The site on this BlaI/MecI/CopY family transcriptional regulator from Eubacteriales poses a problem of mixed chemistry. Its helices and loops place leucines, valines and aromatic rings close to arginines and aspartates, so a binder has to cover nonpolar surface without stranding charged groups away from water. The starting design is a 65-residue minibinder with three helices.

Target sequence: MRETKRLPDAELAVMQEVWSAPERPVPSAWVTERLADRWKTTSVLTFLSRLCEKGFLQCDKQGKMNVYTPLVSQDDYGERESVSLLRRFYRGSVRDLVASLSHTGALTREDLDELRDFLDEQGRDER

Starting binder: SNANYLSDEQAQMLAEIIVELAEQDGYTAEEALEELDELREEYPENPGISRALRIAYEIVKEAAQ

Here is the predicted structure of the unmutated complex.
């Protein structure tokens, strides 16, 4: 089963660099150099390895160099993440929900299930 | 853009979510009906959301009878 899951911030930062690369497959150096002001090379390589394990990237060799091809597009990830952001930042207005959804990409059944679960949690209301 | 199309099941699910949210927000039936009509007029280019809003309107209207 290959479920698309919300990424930790560091792994998302890596995916954003991979998606922005002009050509594919993307060399590890492209990513490590662009994130050098935030993380050491070894940390970025660990994040890349985790993304391969999670099914977001395919890792291959091109000579001695690791290269990466995204398996999840930025658009596909953005659609899922936009619904999750609505769940995270929704503050109890039908108008706000509809406005946010009008800018969202395709809604999936999983997105609707997440919204329903969010409302169930709100409805229980902890005192 | 991509939210322009919802299946019948998706539209029904979204409508039920909207109705539950309006109830949690404390809307009276009259307030909910007015808000749903206004929202349908504001997003005419989004037929999937417009359809869900229409279904939500009918749910609230029937519950208020």
């Amino acid at each position: 089963m290959r479920e698309t899951k919300r990424l930790p911030d560091a792994e998302l930062a890596v995916m954003q660099e991979v998606w922005s690369a002009p050509e594919r497959p993307v060399p590890s150096a492209w990513v490590t150099e662009r994130l050098a002001d935030r993380w050491k090379t070894t940390s970025v390589l660990t994040f890349l390895s985790r993304l391969c394990e999670k099914g977001f990237l395919q890792c291959d060799k091109q000579g001695k160099m690791n290269v990466y091809t995204p398996l999840v597009s930025q658009d596909d990830y953005g659609e899922r993440e936009s619904v999750s952001l609505l769940r995270r930042f929704y503050r109890g207005s039908v108008r706000d929900l509809v406005a946010s959804l009008s800018h969202t990409g395709a809604l999936t059944r999983e997105d609707l299930d997440e919204l329903r679960d969010f409302l169930d949690e709100q409805g229980r209301d902890e005192r | 853009s991509n939210a322009n199309y919802l299946s019948d099941e998706q539209a029904q699910m979204l409508a039920e979510i909207i109705v539950e949210l309006a109830e949690q927000d404390g809307y009276t039936a009259e307030e909910a009906l007015e808000e749903l009509d206004e929202l349908r007029e504001e997003y005419p280019e989004n037929p999937g959301i417009s359809r869900a809003l229409r279904i939500a309107y009918e749910i609230v209207k029937e519950a208020a009878q």

All structures and binding outcomes here are computational estimates, and none has been measured. Each trial mutates the reference, meaning the best binder so far, and is compared with it.

## Trial 1: I17K and I49E

Compared with the starting design, the I17K, I49E variant is predicted to bind worse. Both mutations replace isoleucine with a charged residue, in binder helices 1 and 3. Neither design can be placed reliably on the target, so contacts cannot explain the loss.

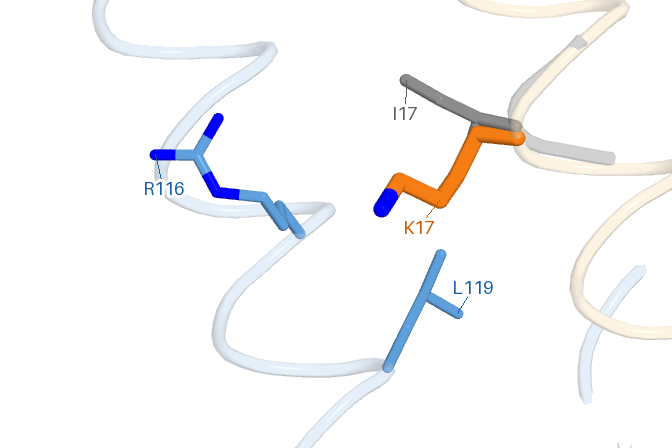
I17K near target R116 and L119, with the old binder laid onto the new pose; the old side chain is gray, the new one orange and target residues blue. Only one of the repeated predictions is pictured each time, with dashes for its possible hydrogen bonds; the description keeps to bonds found in a majority of the models.

## Trial 2: E20M and E35D

According to the model, E20M with E35D likely has little effect on binding. Helix 1 loses a negative charge and an acidic side chain in helix 2 shortens, but the binder's placement remains uncertain. Neither mutation is kept.

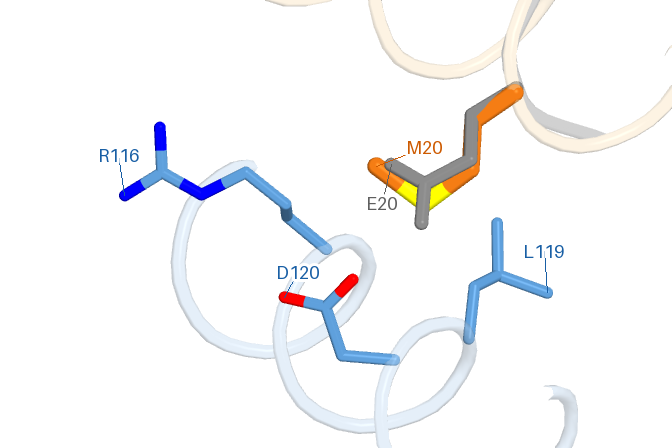
E20M with target R116, L119 and D120.

## Trial 3: I18T and L53E

With I18T and L53E present, predicted binding appears diminished. Polar groups replace nonpolar ones in helices 1 and 3, which could disturb the fold or a binding surface. There is no dependable pose to distinguish the two.

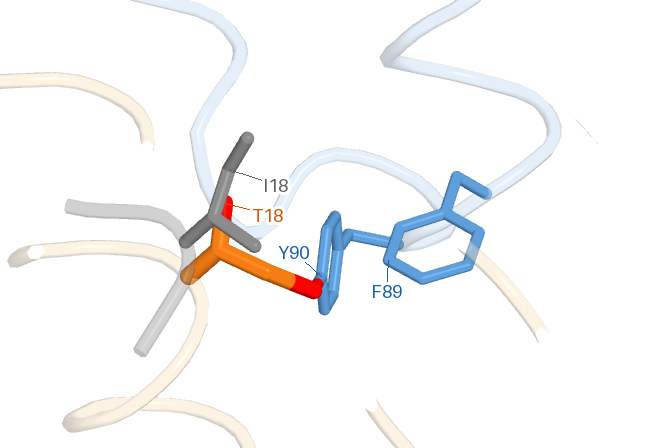
I18T near target F89 and Y90, with the old binder laid onto the new pose.

## Trial 4: E20Q and D25S

For E20Q with D25S, the computed verdict is a gain. The binder now adopts a defined pose, in which Q20 on helix 1 rests against target L119 and hydrogen-bonds to target D120. S25, further along that helix, makes no consistent target contact.

Removing an acid near target D120 may relieve repulsion, but E20M also removes it and brings no gain in trial 2. The credit cannot be divided, and both mutations enter the new reference.

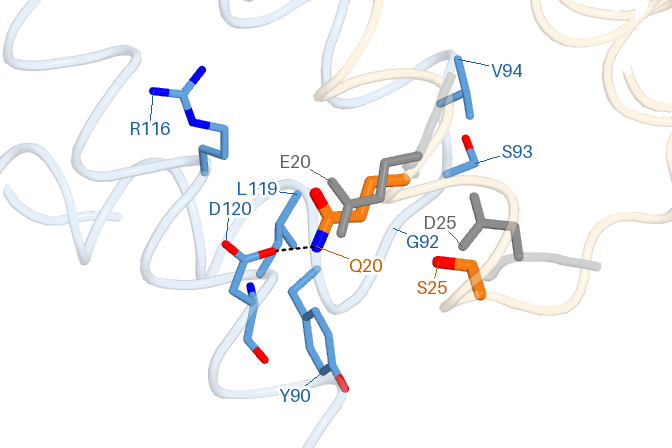
E20Q and D25S with target Y90, V94, L119 and D120.

## Trial 5: Q24P and N46L

If tested, Q24P with N46L is expected to fall behind the reference. Binder Q24 lies against target L119 and hydrogen-bonds to its backbone, while loop residue N46 only grazes target S102. The variant has no reliable pose. Proline cannot donate that bond and may distort helix 1, though its effect is not isolated.

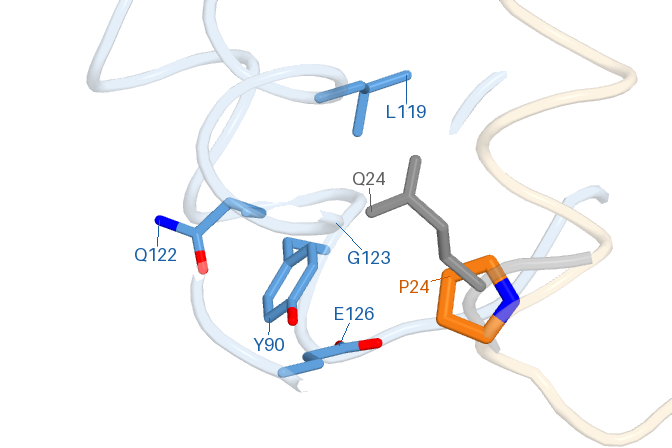
Q24P near target Y90, L119 and Q122, with the variant laid onto the earlier pose.

## Trial 6: I17L and E38F

The I17L, E38F mutant is classed as reducing predicted affinity. On helix 1, L17 keeps the contacts with target L112 and R116 and adds L115 and L119. On helix 2, F38 still meets target R95 but cannot form the glutamate's salt bridge. Binder E42 also loses its bridge to that arginine, and binder Y27 its hydrogen bond to the target V94 backbone. The polar losses seem to outweigh the added packing.

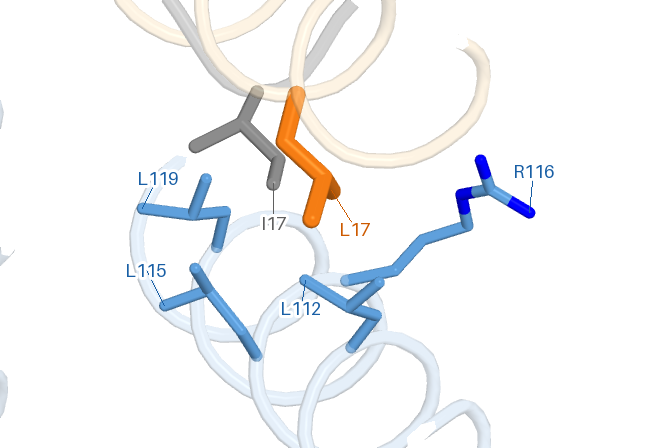
I17L with target L112, L115, R116 and L119.

## Trial 7: M13E and L21I

Set against the reference, M13E with L21I is judged worse in modelled binding. Both sit on helix 1, where M13 contacts target R109 and L112, and L21 lies among target F89, V94, L97 and L119. The variant loses its defined placement. Either the new charge or isoleucine's branching near the backbone could be responsible.

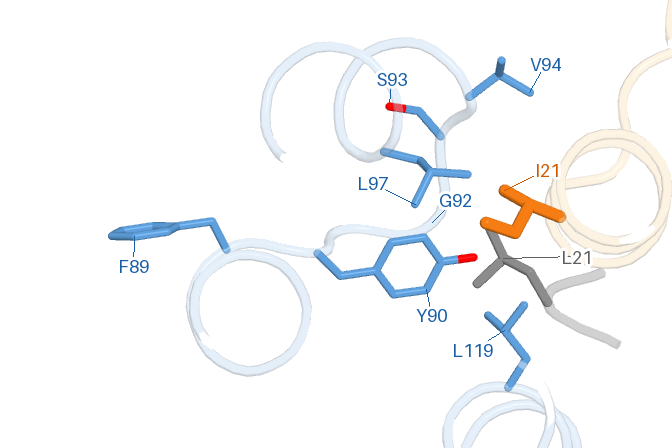
L21I with target F89, V94, L97 and L119.

## Trial 8: L21F and K61E

The model indicates that L21F with K61E likely enhances binding greatly. F21 keeps the leucine's partners and also reaches target L86, Y90, G92 and S93. Nearby, binder Q24 gains contact with target Y90, and binder S25 settles against target R91 and hydrogen-bonds to its backbone. In exchange, binder L14 and L39 lose contact with target L101 and V98, respectively, and binder E35 loses its salt bridge to target R95.

Position 61 on helix 3 has no persistent target contact before or after, so the gain probably comes from the broad ring filling a nonpolar pocket more completely. Both mutations are carried forward.

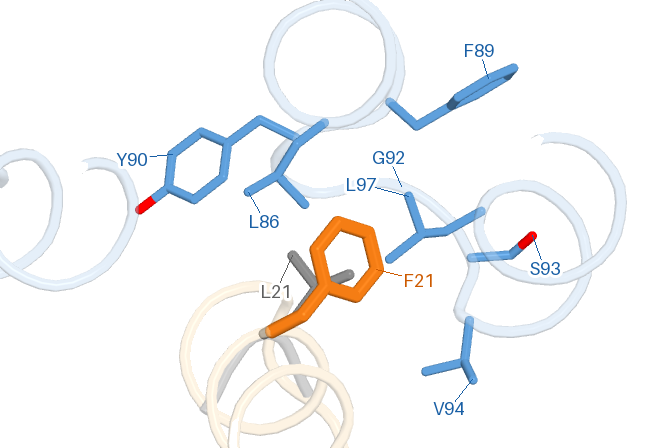
L21F with target L86, F89, Y90, V94 and L97.

## Trial 9: N4S and M13E

In the presence of N4S and M13E, computed binding appears about the same. The binder's opening loop loses a faint contact with target G105. M13's packing against target R109, L112 and D113 gives way to a glutamate close to the like-charged D113. That looks unfavorable, and the contacts do not explain why it is tolerated. The reference is unchanged.

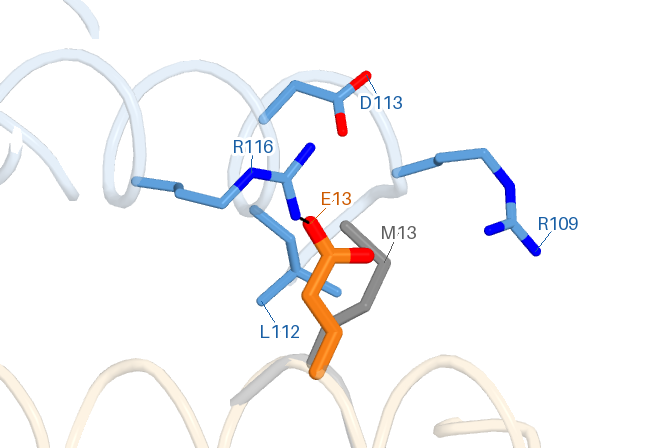
M13E with target R109, L112, D113 and R116.

## Trial 10: F21L and L53R

The predicted verdict on F21L with L53R is a large loss. Binder position 21 gives up its ring, and a charge replaces the helix 3 leucine that lies against target V98. No reliable pose remains. Since an earlier reference holds a pose with L21, the arginine probably adds to the damage.

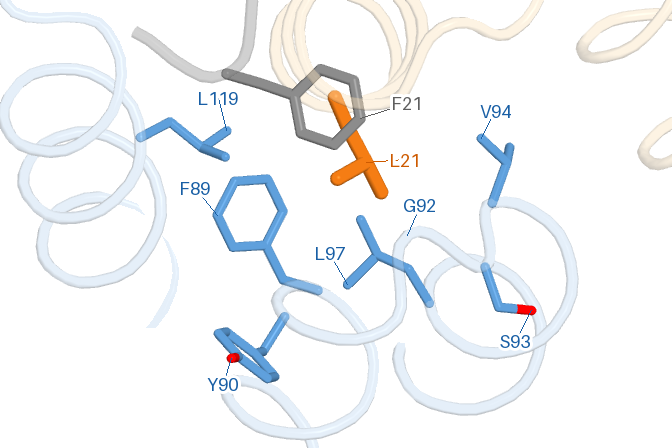
F21L with target F89, Y90, V94, L97 and L119.

## Trial 11: I18T and E38Q

A variant carrying I18T and E38Q is expected to come out far behind the reference. Binder E38's salt bridge to target R95 dwindles to a glancing contact, and binder I49 loses contact with target S102. Position 18 only brushes the target with either side chain.

As in trial 6, losing the charge at 38 accompanies a decline. However, I18T also appears in the unfavorable trial 3 and may weaken the binder's own core.

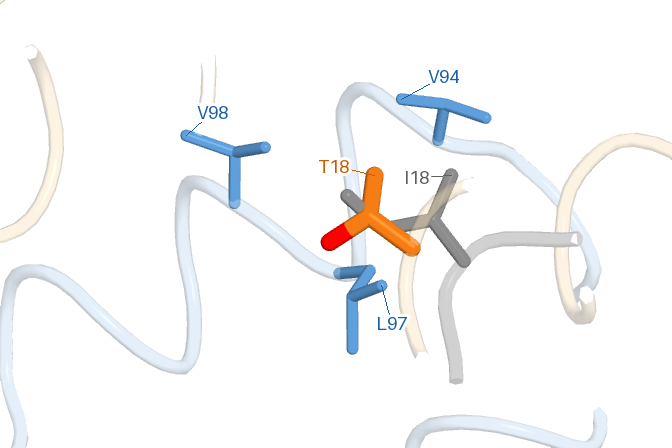
I18T with target V94, L97 and V98.

## Trial 12: Y27I and I49S

The Y27I, I49S mutant is predicted to be strongly affinity-reducing. Binder Y27, in the loop after helix 1, covers target S93 and V94 and hydrogen-bonds to the V94 backbone. I49 on helix 3 leans on target S102. The variant cannot be placed with confidence, plausibly because both replacements are smaller and isoleucine has no hydroxyl.

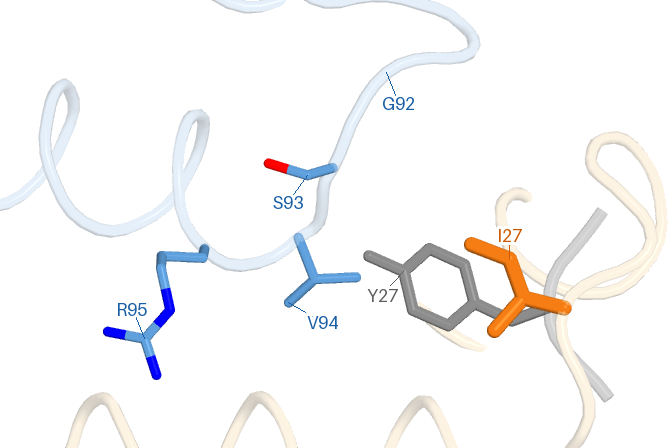
Y27I near target S93, V94 and R95, with the variant laid onto the earlier pose.

## Trial 13: F21N and E42K

Against the reference, F21N with E42K is computed to bind far worse. N21 hydrogen-bonds to target Y90 and touches L97, but most of the ring's packing disappears. On helix 2, K42 puts a positive charge beside target R95 in place of a salt bridge.

Binder S25 and Y27 lose their hold on target R91 and S93, respectively. New contacts from binder E35, L39 and I49, including an E35 bridge to target R95, apparently do not compensate.

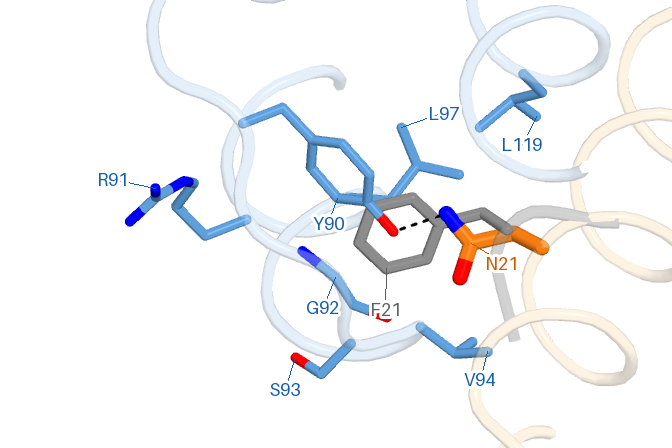
F21N with target Y90, R91, V94 and L97.

## Trial 14: Q20L and Q24A

By the model's estimate, Q20L with Q24A likely diminishes binding. Binder L20 still contacts target L119, and A24 still contacts target Y90. The hydrogen bonds to target D120, Y90 and the L119 backbone are gone, as is position 24's packing against L119. At least one of these glutamines therefore seems to contribute.

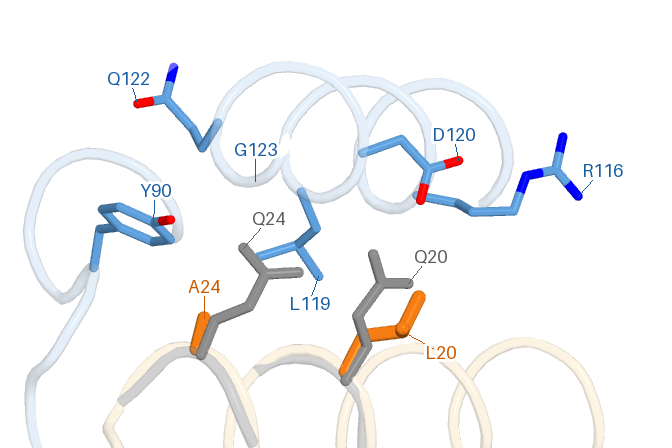
Q20L and Q24A with target Y90, L119 and D120.

## Trial 15: M13V and A22K

With M13V and A22K, predicted binding appears sharply diminished. In the reference, M13 spans target R109, L112 and D113, while A22 just reaches target V94. The variant has no trustworthy pose. Since position 13 tolerates glutamate, crowding by lysine at 22 is a plausible cause, though valine may also destabilize helix 1.

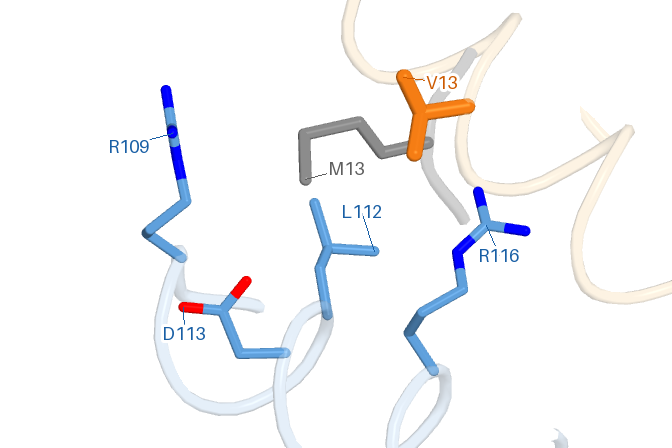
M13V with target R109, L112, D113 and R116.

## Trial 16: A3M and Q20G

For A3M with Q20G, the computed verdict is neutral. Binder position 3 loses marginal contacts with target G105 and L107. G20 cannot hydrogen-bond to target D120 and hardly reaches L119, which now meets binder I17 while losing packing from Q24. The D120 bond thus seems dispensable, making Q24A the likelier cause of the loss in trial 14. Neither mutation is kept.

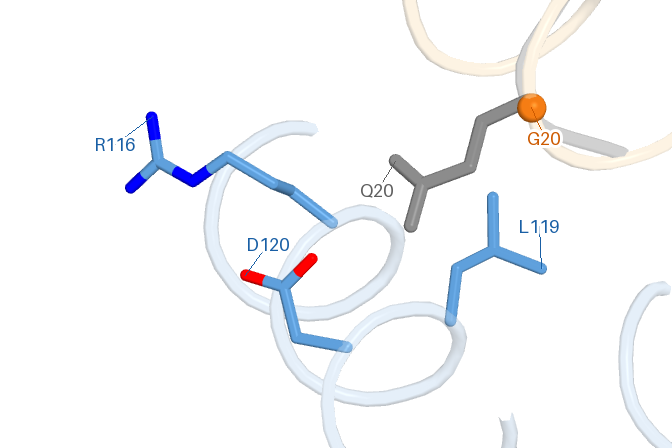
Q20G with target R116, L119 and D120.

## Trial 17: F21I and Q24I

F21I with Q24I is predicted to finish far behind the reference. Of the ring's partners, I21 retains only target L97 and L119. I24 touches target Y90 but forms neither of the glutamine's hydrogen bonds, and binder Y43 loses its bond to the target A99 backbone. Nonpolar character alone seems insufficient here.

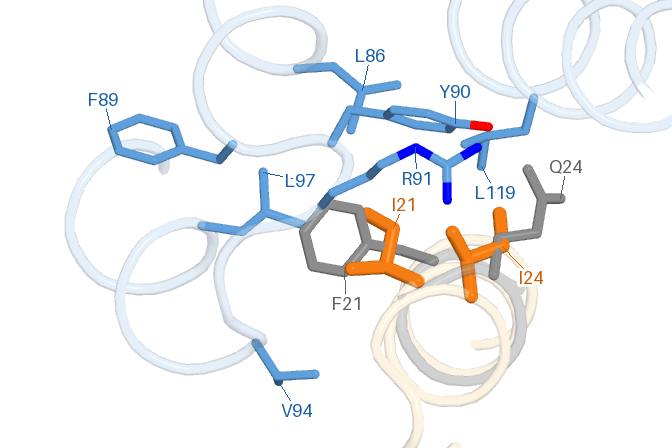
F21I and Q24I with target L86, F89, Y90, L97 and L119.

## Trial 18: Q20I and F21N

The model classes Q20I with F21N as strongly affinity-reducing. I20 loses the bond to target D120 and only skims L119. N21 bonds to the target V94 backbone and touches L97, leaving most of the pocket unengaged. Binder S25 and Y27 again lose contacts, while binder I17 gains target L119 and E35 bridges to target R95. Since position 20 tolerates even glycine, the missing ring is the likelier cause.

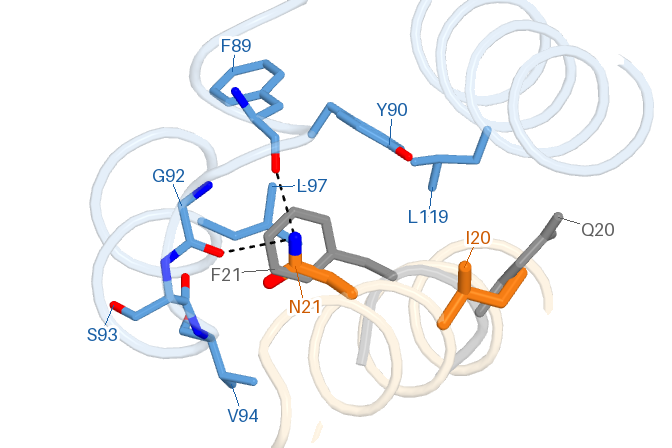
Q20I and F21N with target F89, Y90, V94, L97 and L119.

## What the target favors

The best design is the reference from trial 8, carrying E20Q, L21F, D25S and K61E. It has a confidently modelled interface and is predicted to bind far better than the start.

Final binder: SNANYLSDEQAQMLAEIIVQFAEQSGYTAEEALEELDELREEYPENPGISRALRIAYEIVEEAAQ

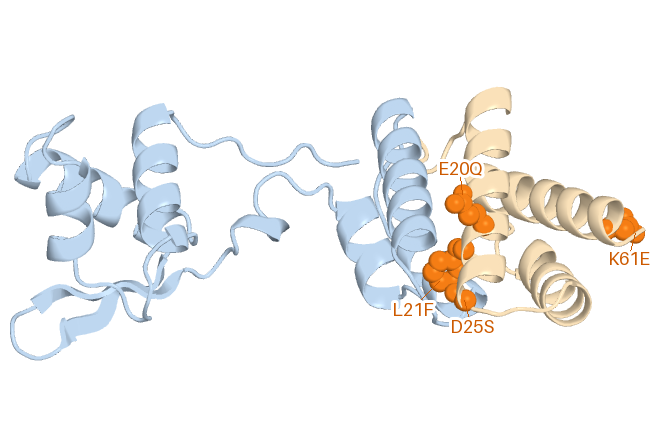
The final complex, with the target pale blue, the binder pale orange and side chains that differ from the start as orange spheres.

The predictions favor phenylalanine at binder position 21, in the pocket lined by target L86, F89, Y90, V94, L97 and L119. Around it, they favor side chains that both pack and hydrogen-bond, as binder Q24, S25 and Y27 do. Acidic residues at binder 38 and 42 suit target R95. Nonpolar binder L14 and I17 cover target L112, while binder Y43, I49 and L53 cover the patch around target V98 and S102.

Binder positions 3, 4 and 20 look more permissive. The predictions disfavor smaller or polar residues at 21, loss of hydrogen bonding at 24 or 27, removal of the acids facing target R95, and polar or charged replacements at 17, 18, 22, 49 and 53. Because every trial pairs two mutations, each of these preferences remains an inference.